# A nanobody against an SRPBCC family protein, position by position

The target is an SRPBCC family protein from Bacteroidota.

Target sequence: MKNETLIITRTFDAPQEQVFNAFSNVEALNAWWGPVQMKNTVISLDFKVGGIFHYKMEGHGQVNYARFLYTEINPFSKLVFRLAFVDEEINIIPPPFPIKFPMEILYDFKFEETNGKTTMTMTGVPVNGTAEEIEGFIGLNESMQQGFGASLDHLETYLKGDVITHP

Starting nanobody, numbered sequentially along the chain shown: QVQLVESGGGLVQPGGRLRLSCAASGFTFSDYSFQWYRQSPGTERELVAAIGWDGGSTDYGDSVKGRFTISRDNAKTTVYLEMNSLKPEDTATYYCSAFRLFNDYWGRGTQVTVSS

The two are predicted to dock like this:
Amino acid sequence: MKNETLIITRTFDAPQEQVFNAFSNVEALNAWWGPVQMKNTVISLDFKVGGIFHYKMEGHGQVNYARFLYTEINPFSKLVFRLAFVDEEINIIPPPFPIKFPMEILYDFKFEETNGKTTMTMTGVPVNGTAEEIEGFIGLNESMQQGFGASLDHLETYLKGDVITHP
Amino acid sequence: QVQLVESGGGLVQPGGRLRLSCAASGFTFSDYSFQWYRQSPGTERELVAAIGWDGGSTDYGDSVKGRFTISRDNAKTTVYLEMNSLKPEDTATYYCSAFRLFNDYWGRGTQVTVSS
């Protein structure tokens, strides 16, 4: 079996430390992280290995919660975490859509600066998904490319010091 | 090609009723929740009603609760908004949207005008 890994690469006109630190503080995460169609709010951030980033997504008549569980933090070059949808008590729940999808995704972010610009490579792989859940993950690849791409456009705007506007 | 096409708008007297339709094509209808939004000139777009994938989860804006009903017909790939007891403040362009957590689609809107 060849697993389909989600891979997204973006280059930002910003130093590596600045790009990395957009993941490490509440003000930044409130500004840029999450589905662009929703109002995303940091509930809590404990930016350390074994720590939790807990956030709320509100929009389109829905309220959803998710969390990162950090497994590796190498400032300013690497960030690894498990992402899951959760309830308000941070218990993992099934993803809130009708497609079979893995309960957790392992995301690995690598940052490399060249000539004052930072290339970020993000990979995502299912954590212990069933065959049907992995098939759903593969089937949503294009949607995830579009969704993360839009969020990364917000990160680009944030890094420039501009105000992010929602459509 | 993804399309959401609203219809059923028009001019109606206060206290009247209208039924809006949103015909969807180009995507898997049953994967999406649907919403009606409205916008008057000079205001921000506001959520009017939402309906979940299963058709049973509904939500309404406070100003329309009890007067408006959202529904969906998966066989016809169409979402409806039944509007009763219409008021001048309901005058707006009404937009249909389809949402799945990673993306959304929007229609071009249909005008509803409530005036004597």
């Amino acid at each position: 079996m060849k697993n389909e890994t989600l891979i997204i690469t973006r280059t930002f006109d910003a130093p590596q430390e600045q790009v990395f630190n957009a993941f490490s503080n509440v003000e930044a995460l409130n500004a840029w992280w999450g589905p662009v169609q929703m109002k995303n709010t940091v509930i809590s951030l404990d930016f350390k290995v074994g720590g939790i980033f807990h956030y709320k997504m509100e929009g389109h008549g829905q309220v959803n919660y998710a969390r990162f569980l950090y497994t590796e933090i190498n400032p300013f070059s690497k960030l690894v975490f498990r992402l899951a949808f959760v309830d308000e008590e941070i218990n993992i729940i099934p993803p809130p859509f009708p497609i079979k999808f893995p309960m957790e995704i392992l995301y690995d972010f690598k940052f490399e600066e060249t000539n004052g610009k930072t290339t970020m490579t993000m990979t995502g792989v299912p954590v212990n998904g069933t065959a049907e859940e992995i098939e759903g993950f593969i089937g949503l690849n294009e949607s995830m490319q579009q969704g993360f791409g839009a969020s990364l456009d917000h990160l680009e705007t944030y890094l420039k010091g501009d105000v992010i506007t929602h459509p | 090609q993804v399309q959401l096409v609203e219809s059923g708008g028009g001019l109606v007297q206060p206290g009247g009723r209208l039924r809006l339709s949103c015909a969807a094509s180009g995507f898997t209808f049953s994967d999406y929740s649907f919403q009606w939004y409205r916008q008057s000139p000079g205001t921000e777009r506001e959520l009017v009603a939402a309906i979940g994938w299963d058709g049973g989860s509904t939500d309404y804006g406070d100003s329309v609760k009890g007067r408006f009903t959202i529904s969906r017909d998966n066989a016809k790939t169409t979402v409806y908004l039944e509007m009763n007891s219409l008021k001048p403040e309901d005058t707006a362009t009404y937009y249909c949207s389809a949402f799945r957590l990673f993306n959304d689609y929007w229609g071009r809107g249909t005008q509803v005008t409530v005036s004597s």

Every structure and every binding outcome below was computed with a model's interface score, not measured in the laboratory.

## The CDR3 tip: positions 101 to 103

Step 1 joined two substitutions in CDR3, L101P and N103T. In the starting design, L101 lay against the target's P35, F85 and F97, while N103 made only slight contact with the target's Q37, S143 and Q146. The modelled interaction got weaker, so the starting design remained the working design. P101 kept only F97, and T103 still grazed Q37 and S143. Proline's smaller, more rigid side chain probably covered less of this hydrophobic patch, though the pair alone could not show which change mattered.

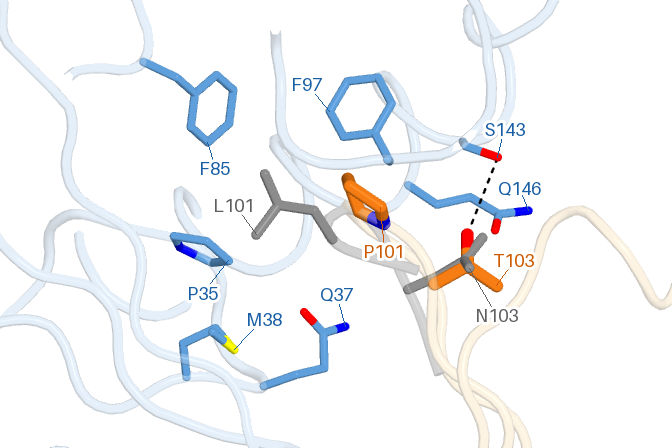
Close-up of L101P and N103T, with the old side chains in gray, the new ones in orange and target residues including P35, F85 and F97 in blue. Dashes in these pictures mark polar contacts in a single prediction; a bond that most other predictions lack is treated as absent in the text.

Step 2 was F102N, also in CDR3. F102 had been lying against F97, L140, S143 and M144 of the target. With asparagine there, the nanobody was less likely to bind, by the model, and the substitution was dropped. N102 sat instead against P35 and G147, its backbone hydrogen-bonded to the target's Q37, and the neighboring L101 lost F85. The likely cost was the aromatic ring, since a small polar side chain is a poor substitute beside F97, L140 and M144.

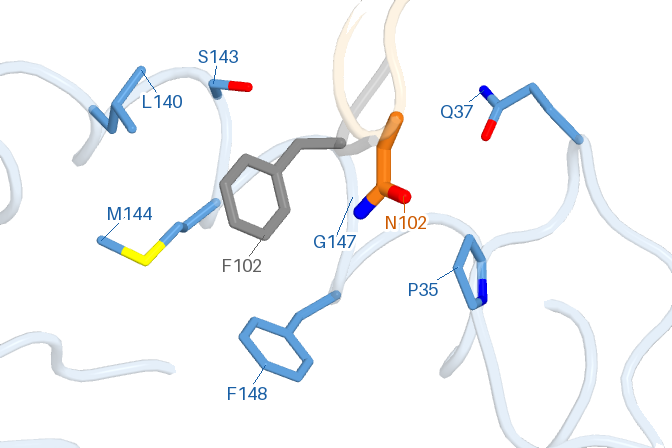
Close-up of F102N near the target's P35, Q37, L140, M144 and G147.

Step 3 took N103T by itself. N103 had only light contact with the target's Q37, S143 and Q146. The substitution was expected neither to help nor to hurt, and the working design stayed as it was. T103 kept the light contact with Q37 and S143 and let go of Q146. A residue at the margin of the interface plausibly has little to lose. The result also suggests that L101P accounted for most of the drop in step 1.

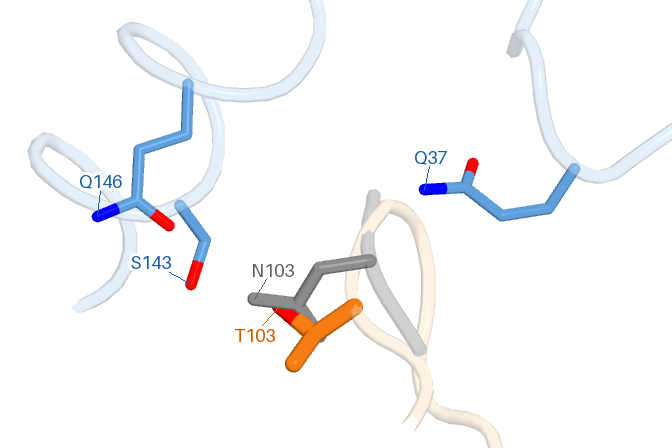
Close-up of N103T beside the target's Q37, S143 and Q146.

Step 4 paired N103T with L101F. The old L101 rested on P35, F85 and F97 of the target, and N103 was the same marginal residue as before. The modelled interaction got stronger, and both substitutions were carried forward. F101 lay against F85 and F97, T103 touched Q37 and S143 lightly, and the hydrogen bond from the binder's S33 to the target's Q62 was lost. Because N103T had been neutral alone, L101F probably brought the gain, perhaps because a larger aromatic side chain suits a surface containing two phenylalanines.

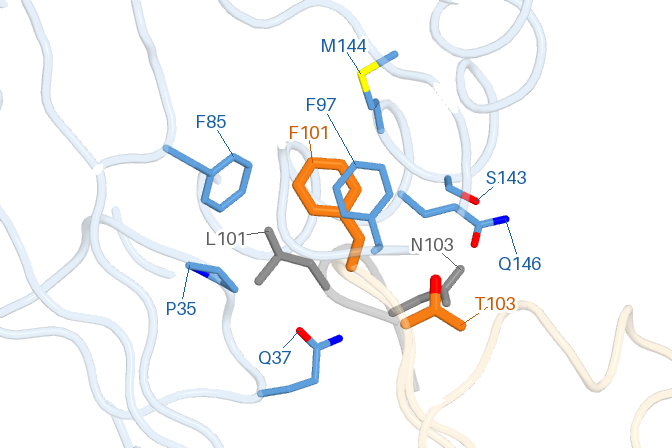
Close-up of L101F and N103T with the target's P35, F85, F97 and S143.

## Around I99, H60 and the 96–98 loop

Step 5 changed D31N in CDR1 and S97N in CDR3. D31 had been in contact with the target's I99, and S97 had only brushed H60. The pair was expected to hurt badly, and the working design did not change. N31 still met I99, and N97 formed a hydrogen bond to H60, but D104 lost its own hydrogen bond to H60 and W106 lost its contact there. The new bond may have come at the expense of the older H60 contacts; the pair does not show which substitution was responsible.

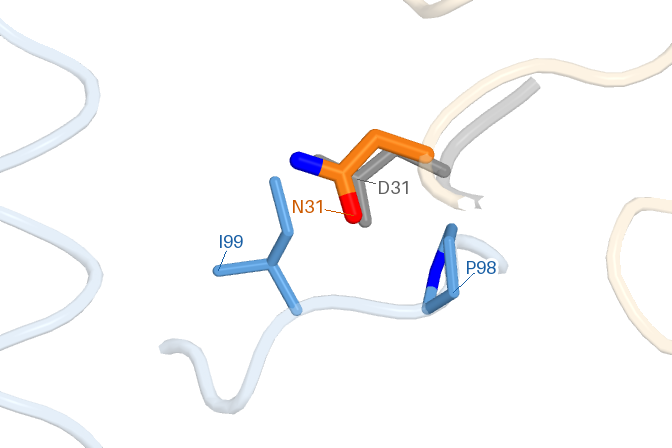
Close-up of D31N near the target's P98 and I99.

Step 6 combined Q35D in CDR1 with W53V in CDR2. Q35 had both hydrogen-bonded to the target's H60 and lain against it, while W53 had covered P96, F97 and P98. By the model, the variant was far less likely to bind, and the earlier residues were retained. The prediction did not settle on a reliable placement for either new side chain, so there are no new contacts to interpret. Valine is much smaller than tryptophan and has no ring to cover the loop, which may explain part of the loss, but the share due to Q35D is unknown.

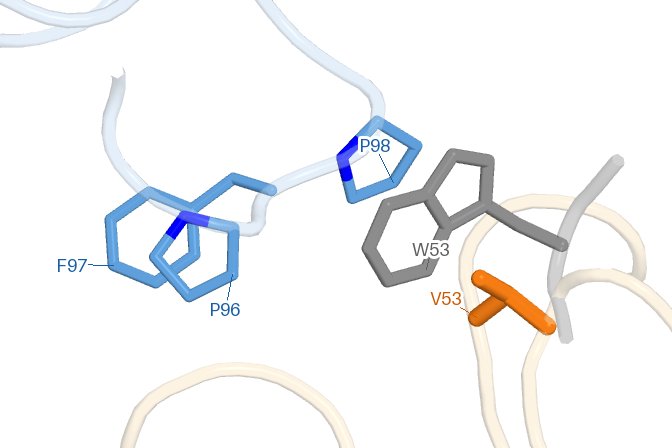
Close-up of W53V at the target's P96, F97 and P98.

## CDR3 changed together with CDR1 or CDR2

Step 7 brought together D59G in CDR2 and F99Y in CDR3. D59 had made only passing contact with the target's G61, whereas F99 sat against Q37, M38, H60 and Q62. The predicted binding was essentially unchanged, and the substitutions were not adopted. G59 had no lasting contact with the target, while Y99 kept all four of F99's neighbors. Tyrosine preserves the aromatic ring, which probably matters more here than its added hydroxyl.

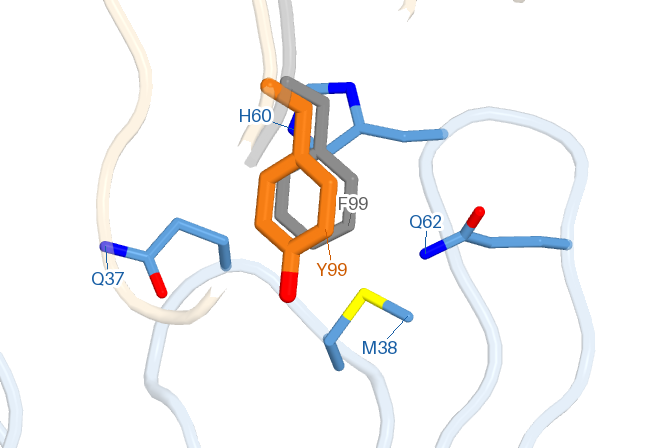
Close-up of F99Y among the target's Q37, M38, H60 and Q62.

Step 8 joined S33A in CDR1 and R100K in CDR3. S33 was by now only skimming the target's Q62; R100 lay against I99 and hydrogen-bonded to S143. The modelled interaction became much weaker, leaving the working design in place. Neither new residue could be positioned with confidence. Alanine removes a hydroxyl and lysine keeps the positive charge, so simple chemistry does not account for so large a drop, nor can it be assigned to either position.

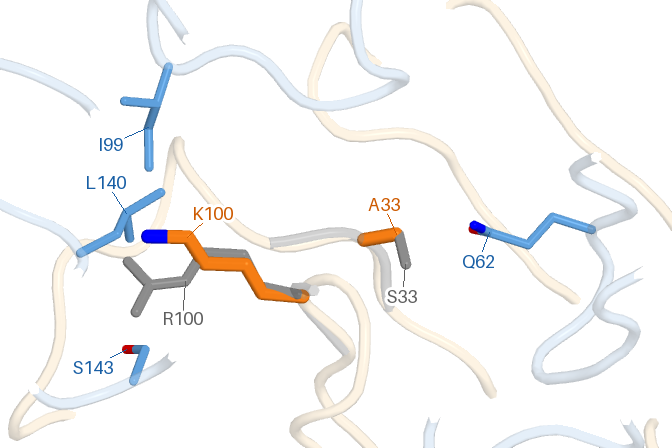
Close-up of S33A and R100K, with the variant laid onto the earlier design's pose, near the target's Q62, I99, L140 and S143.

Step 9 put S33D in CDR1 together with D59T in CDR2. Before the change, S33 had slight contact with the target's Q62 and D59 with its G61. The pair was predicted to hurt severely and went no further. Locally, contacts increased: D33 hydrogen-bonded to Q62, and T59 sat against G61 and hydrogen-bonded to its backbone. Elsewhere, D31 lost I99, W53 lost P96 and R100 lost its hydrogen bond to S143. The new polar contacts apparently did not make up for those losses, though the contacts do not reveal why the rest shifted.

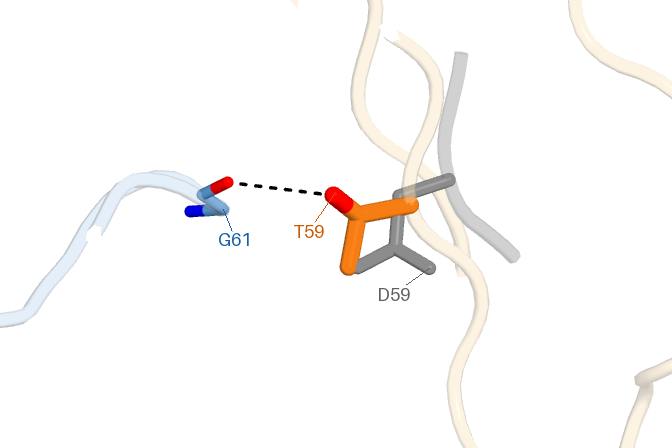
Close-up of D59T beside the target's G61.

Step 10 made two CDR3 substitutions, S97R and F102L. S97 only skimmed the target's H60. In the working design, F102 lay against G147 and F148, and its backbone hydrogen-bonded to Q37. The variant was much less likely to bind, by the model, and F102 and S97 both stayed. No dependable arrangement emerged for the new residues. Leucine gives up the aromatic ring and arginine adds bulk and charge near H60; either could have contributed.

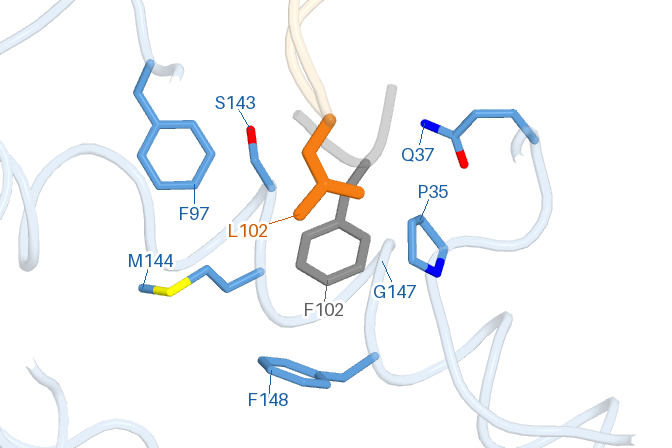
Close-up of F102L near the target's Q37, M144, G147 and F148.

## CDR2 position 52 and the Q62 region

Step 11 was the single substitution G52K, in CDR2. G52 had no lasting contact with the target. With lysine in its place the modelled interaction got stronger, and K52 became part of the working design. K52 lay against the target's Q62, and S33 recovered its hydrogen bond to the same residue. The likely reason is reach: glycine has no side chain to extend, while lysine has a long one.

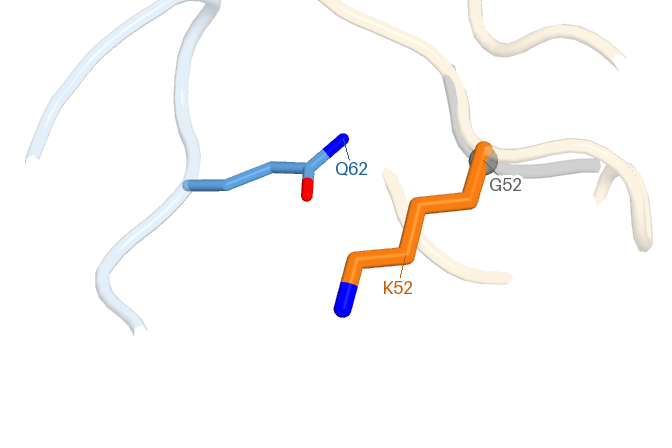
Close-up of G52K and the target's Q62.

Step 12 paired F99E with T103K, both in CDR3. F99 occupied the surface formed by the target's Q37, M38, H60 and Q62, and T103 had slight contact with Q37 and S143. This pair was expected to hurt a great deal, so F99 and T103 were kept. E99 retained only H60, while K103 gained Q146. S33 lost its hydrogen bond to Q62, and W53 lost P96. A charged, non-aromatic residue is probably a poor replacement for F99, in keeping with the neutral result when tyrosine was there, but T103K may also have contributed.

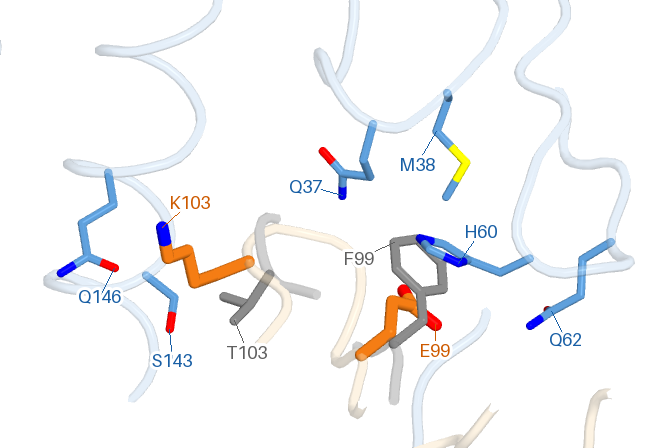
Close-up of F99E and T103K with the target's Q37, M38, H60, Q62 and Q146.

## CDR1 position 31 and the ridge from P96 to I99

Step 13 was D31Y alone, in CDR1. D31 had been in contact with the target's I99. The substitution made the nanobody less likely to bind, by the model, and D31 was kept. Yet Y31 touched both P98 and I99, more of the target than before. The contacts therefore do not explain the result; loss of the aspartate's negative charge is one possibility.

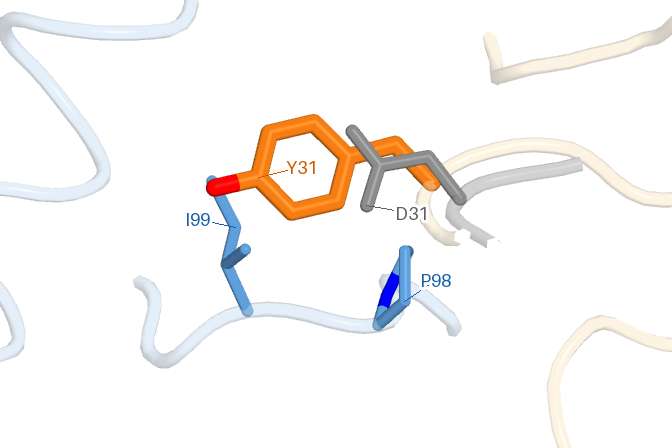
Close-up of D31Y near the target's P98 and I99.

Step 14 changed two adjacent CDR3 residues, R100L and F101P. R100 had a hydrogen bond to the target's S143, and the binder's F101 lay against P35, M38, M57, F85 and F97. The modelled interaction weakened sharply, and the working design was left alone. L100 met I99, while P101 kept only F97 and made a backbone hydrogen bond to Q37; F102 also gained F97. Losing most of the contacts around F101 is the likeliest cause, although the effect of R100L cannot be separated.

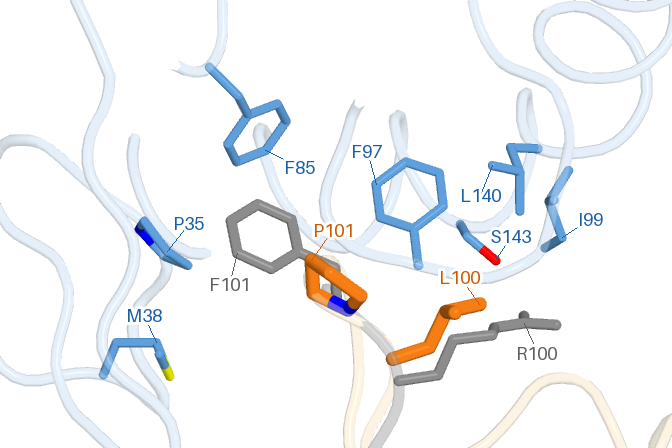
Close-up of R100L and F101P with the target's P35, F85, F97, I99 and S143.

Step 15 combined W53F in CDR2 with S97T in CDR3. W53 had been covering P96, F97 and P98 of the target, and S97 had only light contact with H60. The predicted binding was weaker, so both original residues stayed. F53 kept F97 and P98 but not P96, and T97 still only skimmed H60. Q35 gained a hydrogen bond to the backbone of H60, but S33 and K52 both lost Q62. Phenylalanine's smaller ring probably covers this loop less fully, with the caveat that S97T came along with it.

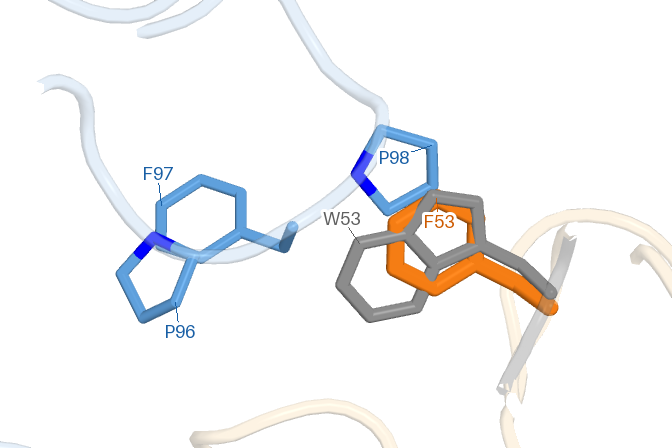
Close-up of W53F at the target's P96, F97 and P98.

Step 16 brought together S30T in CDR1 and R100F in CDR3. S30 had slight contact with the target's P98, and R100 had its hydrogen bond to S143. The pair was expected to help, and both substitutions entered the working design. T30 touched P98 as lightly as S30 had, while F100 lay against F97, P98, I99 and L140. The binder's F101 moved away from P35, M57 and F85 and toward the target's own F101, L140 and S143. An aromatic side chain probably suits this largely hydrophobic surface better than a charged one. S30T was not tested alone, so its share is unknown.

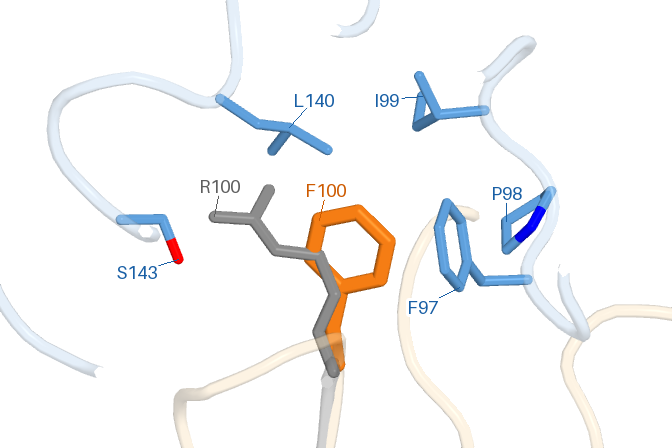
Close-up of R100F with the target's F97, P98, I99, L140 and S143.

## The complete interface

The design from step 16 was the best overall, and its predicted binding was far stronger than that of the starting nanobody. It carries S30T, G52K, R100F, L101F and N103T.

Final nanobody sequence: QVQLVESGGGLVQPGGRLRLSCAASGFTFTDYSFQWYRQSPGTERELVAAIKWDGGSTDYGDSVKGRFTISRDNAKTTVYLEMNSLKPEDTATYYCSAFFFFTDYWGRGTQVTVSS

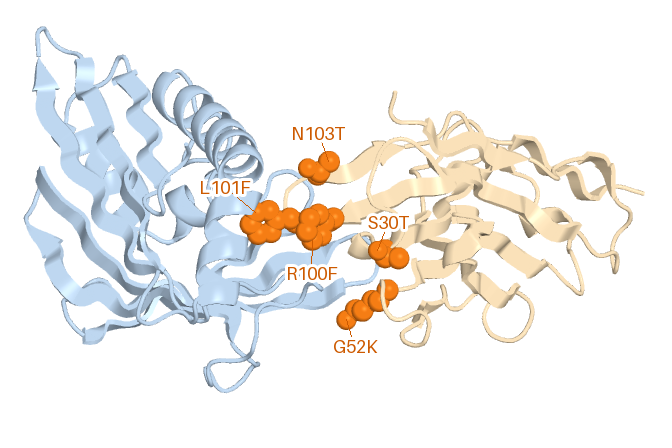
The whole final complex, with the target in pale blue, the binder in pale orange and the side chains that differ from the start shown as orange spheres.

## What this target wants from a binder

The predictions favor a row of aromatic side chains along CDR3. Positions 100, 101 and 102 face a largely hydrophobic surface that includes the target's P35, F97, P98, I99, L140 and M144, and phenylalanine is the best residue seen at each. Proline at 101 and asparagine at 102 are best avoided; leucine at 102 also looks poor, though it was tested only alongside S97R. Position 99 needs an aromatic ring, and phenylalanine and tyrosine appear interchangeable there. Glutamate looks unsuitable, with the doubt that T103K accompanied it.

In CDR2, the predictions favor tryptophan at 53 to cover P96, F97 and P98; both smaller replacements came in weaker pairs. A long side chain at 52 is useful, as lysine can reach Q62.

Around H60, Q35, Y37, D104 and W106 form a cluster worth keeping. Of these, only Q35 was varied, and only together with W53. Small S97 is the safer choice nearby, since asparagine, arginine and threonine all appeared in weaker pairs. The predictions also favor keeping D31, even though its contacts do not show why, and S33, whose two replacements were likewise tested only in pairs.

Positions 59 and 103 seem more forgiving: D59G caused no visible harm alongside F99Y, nor did N103T alone. Neither is a promising place to look for large gains. More broadly, an added local contact is not enough if it disturbs the aromatic surface or the contacts at H60 and Q62.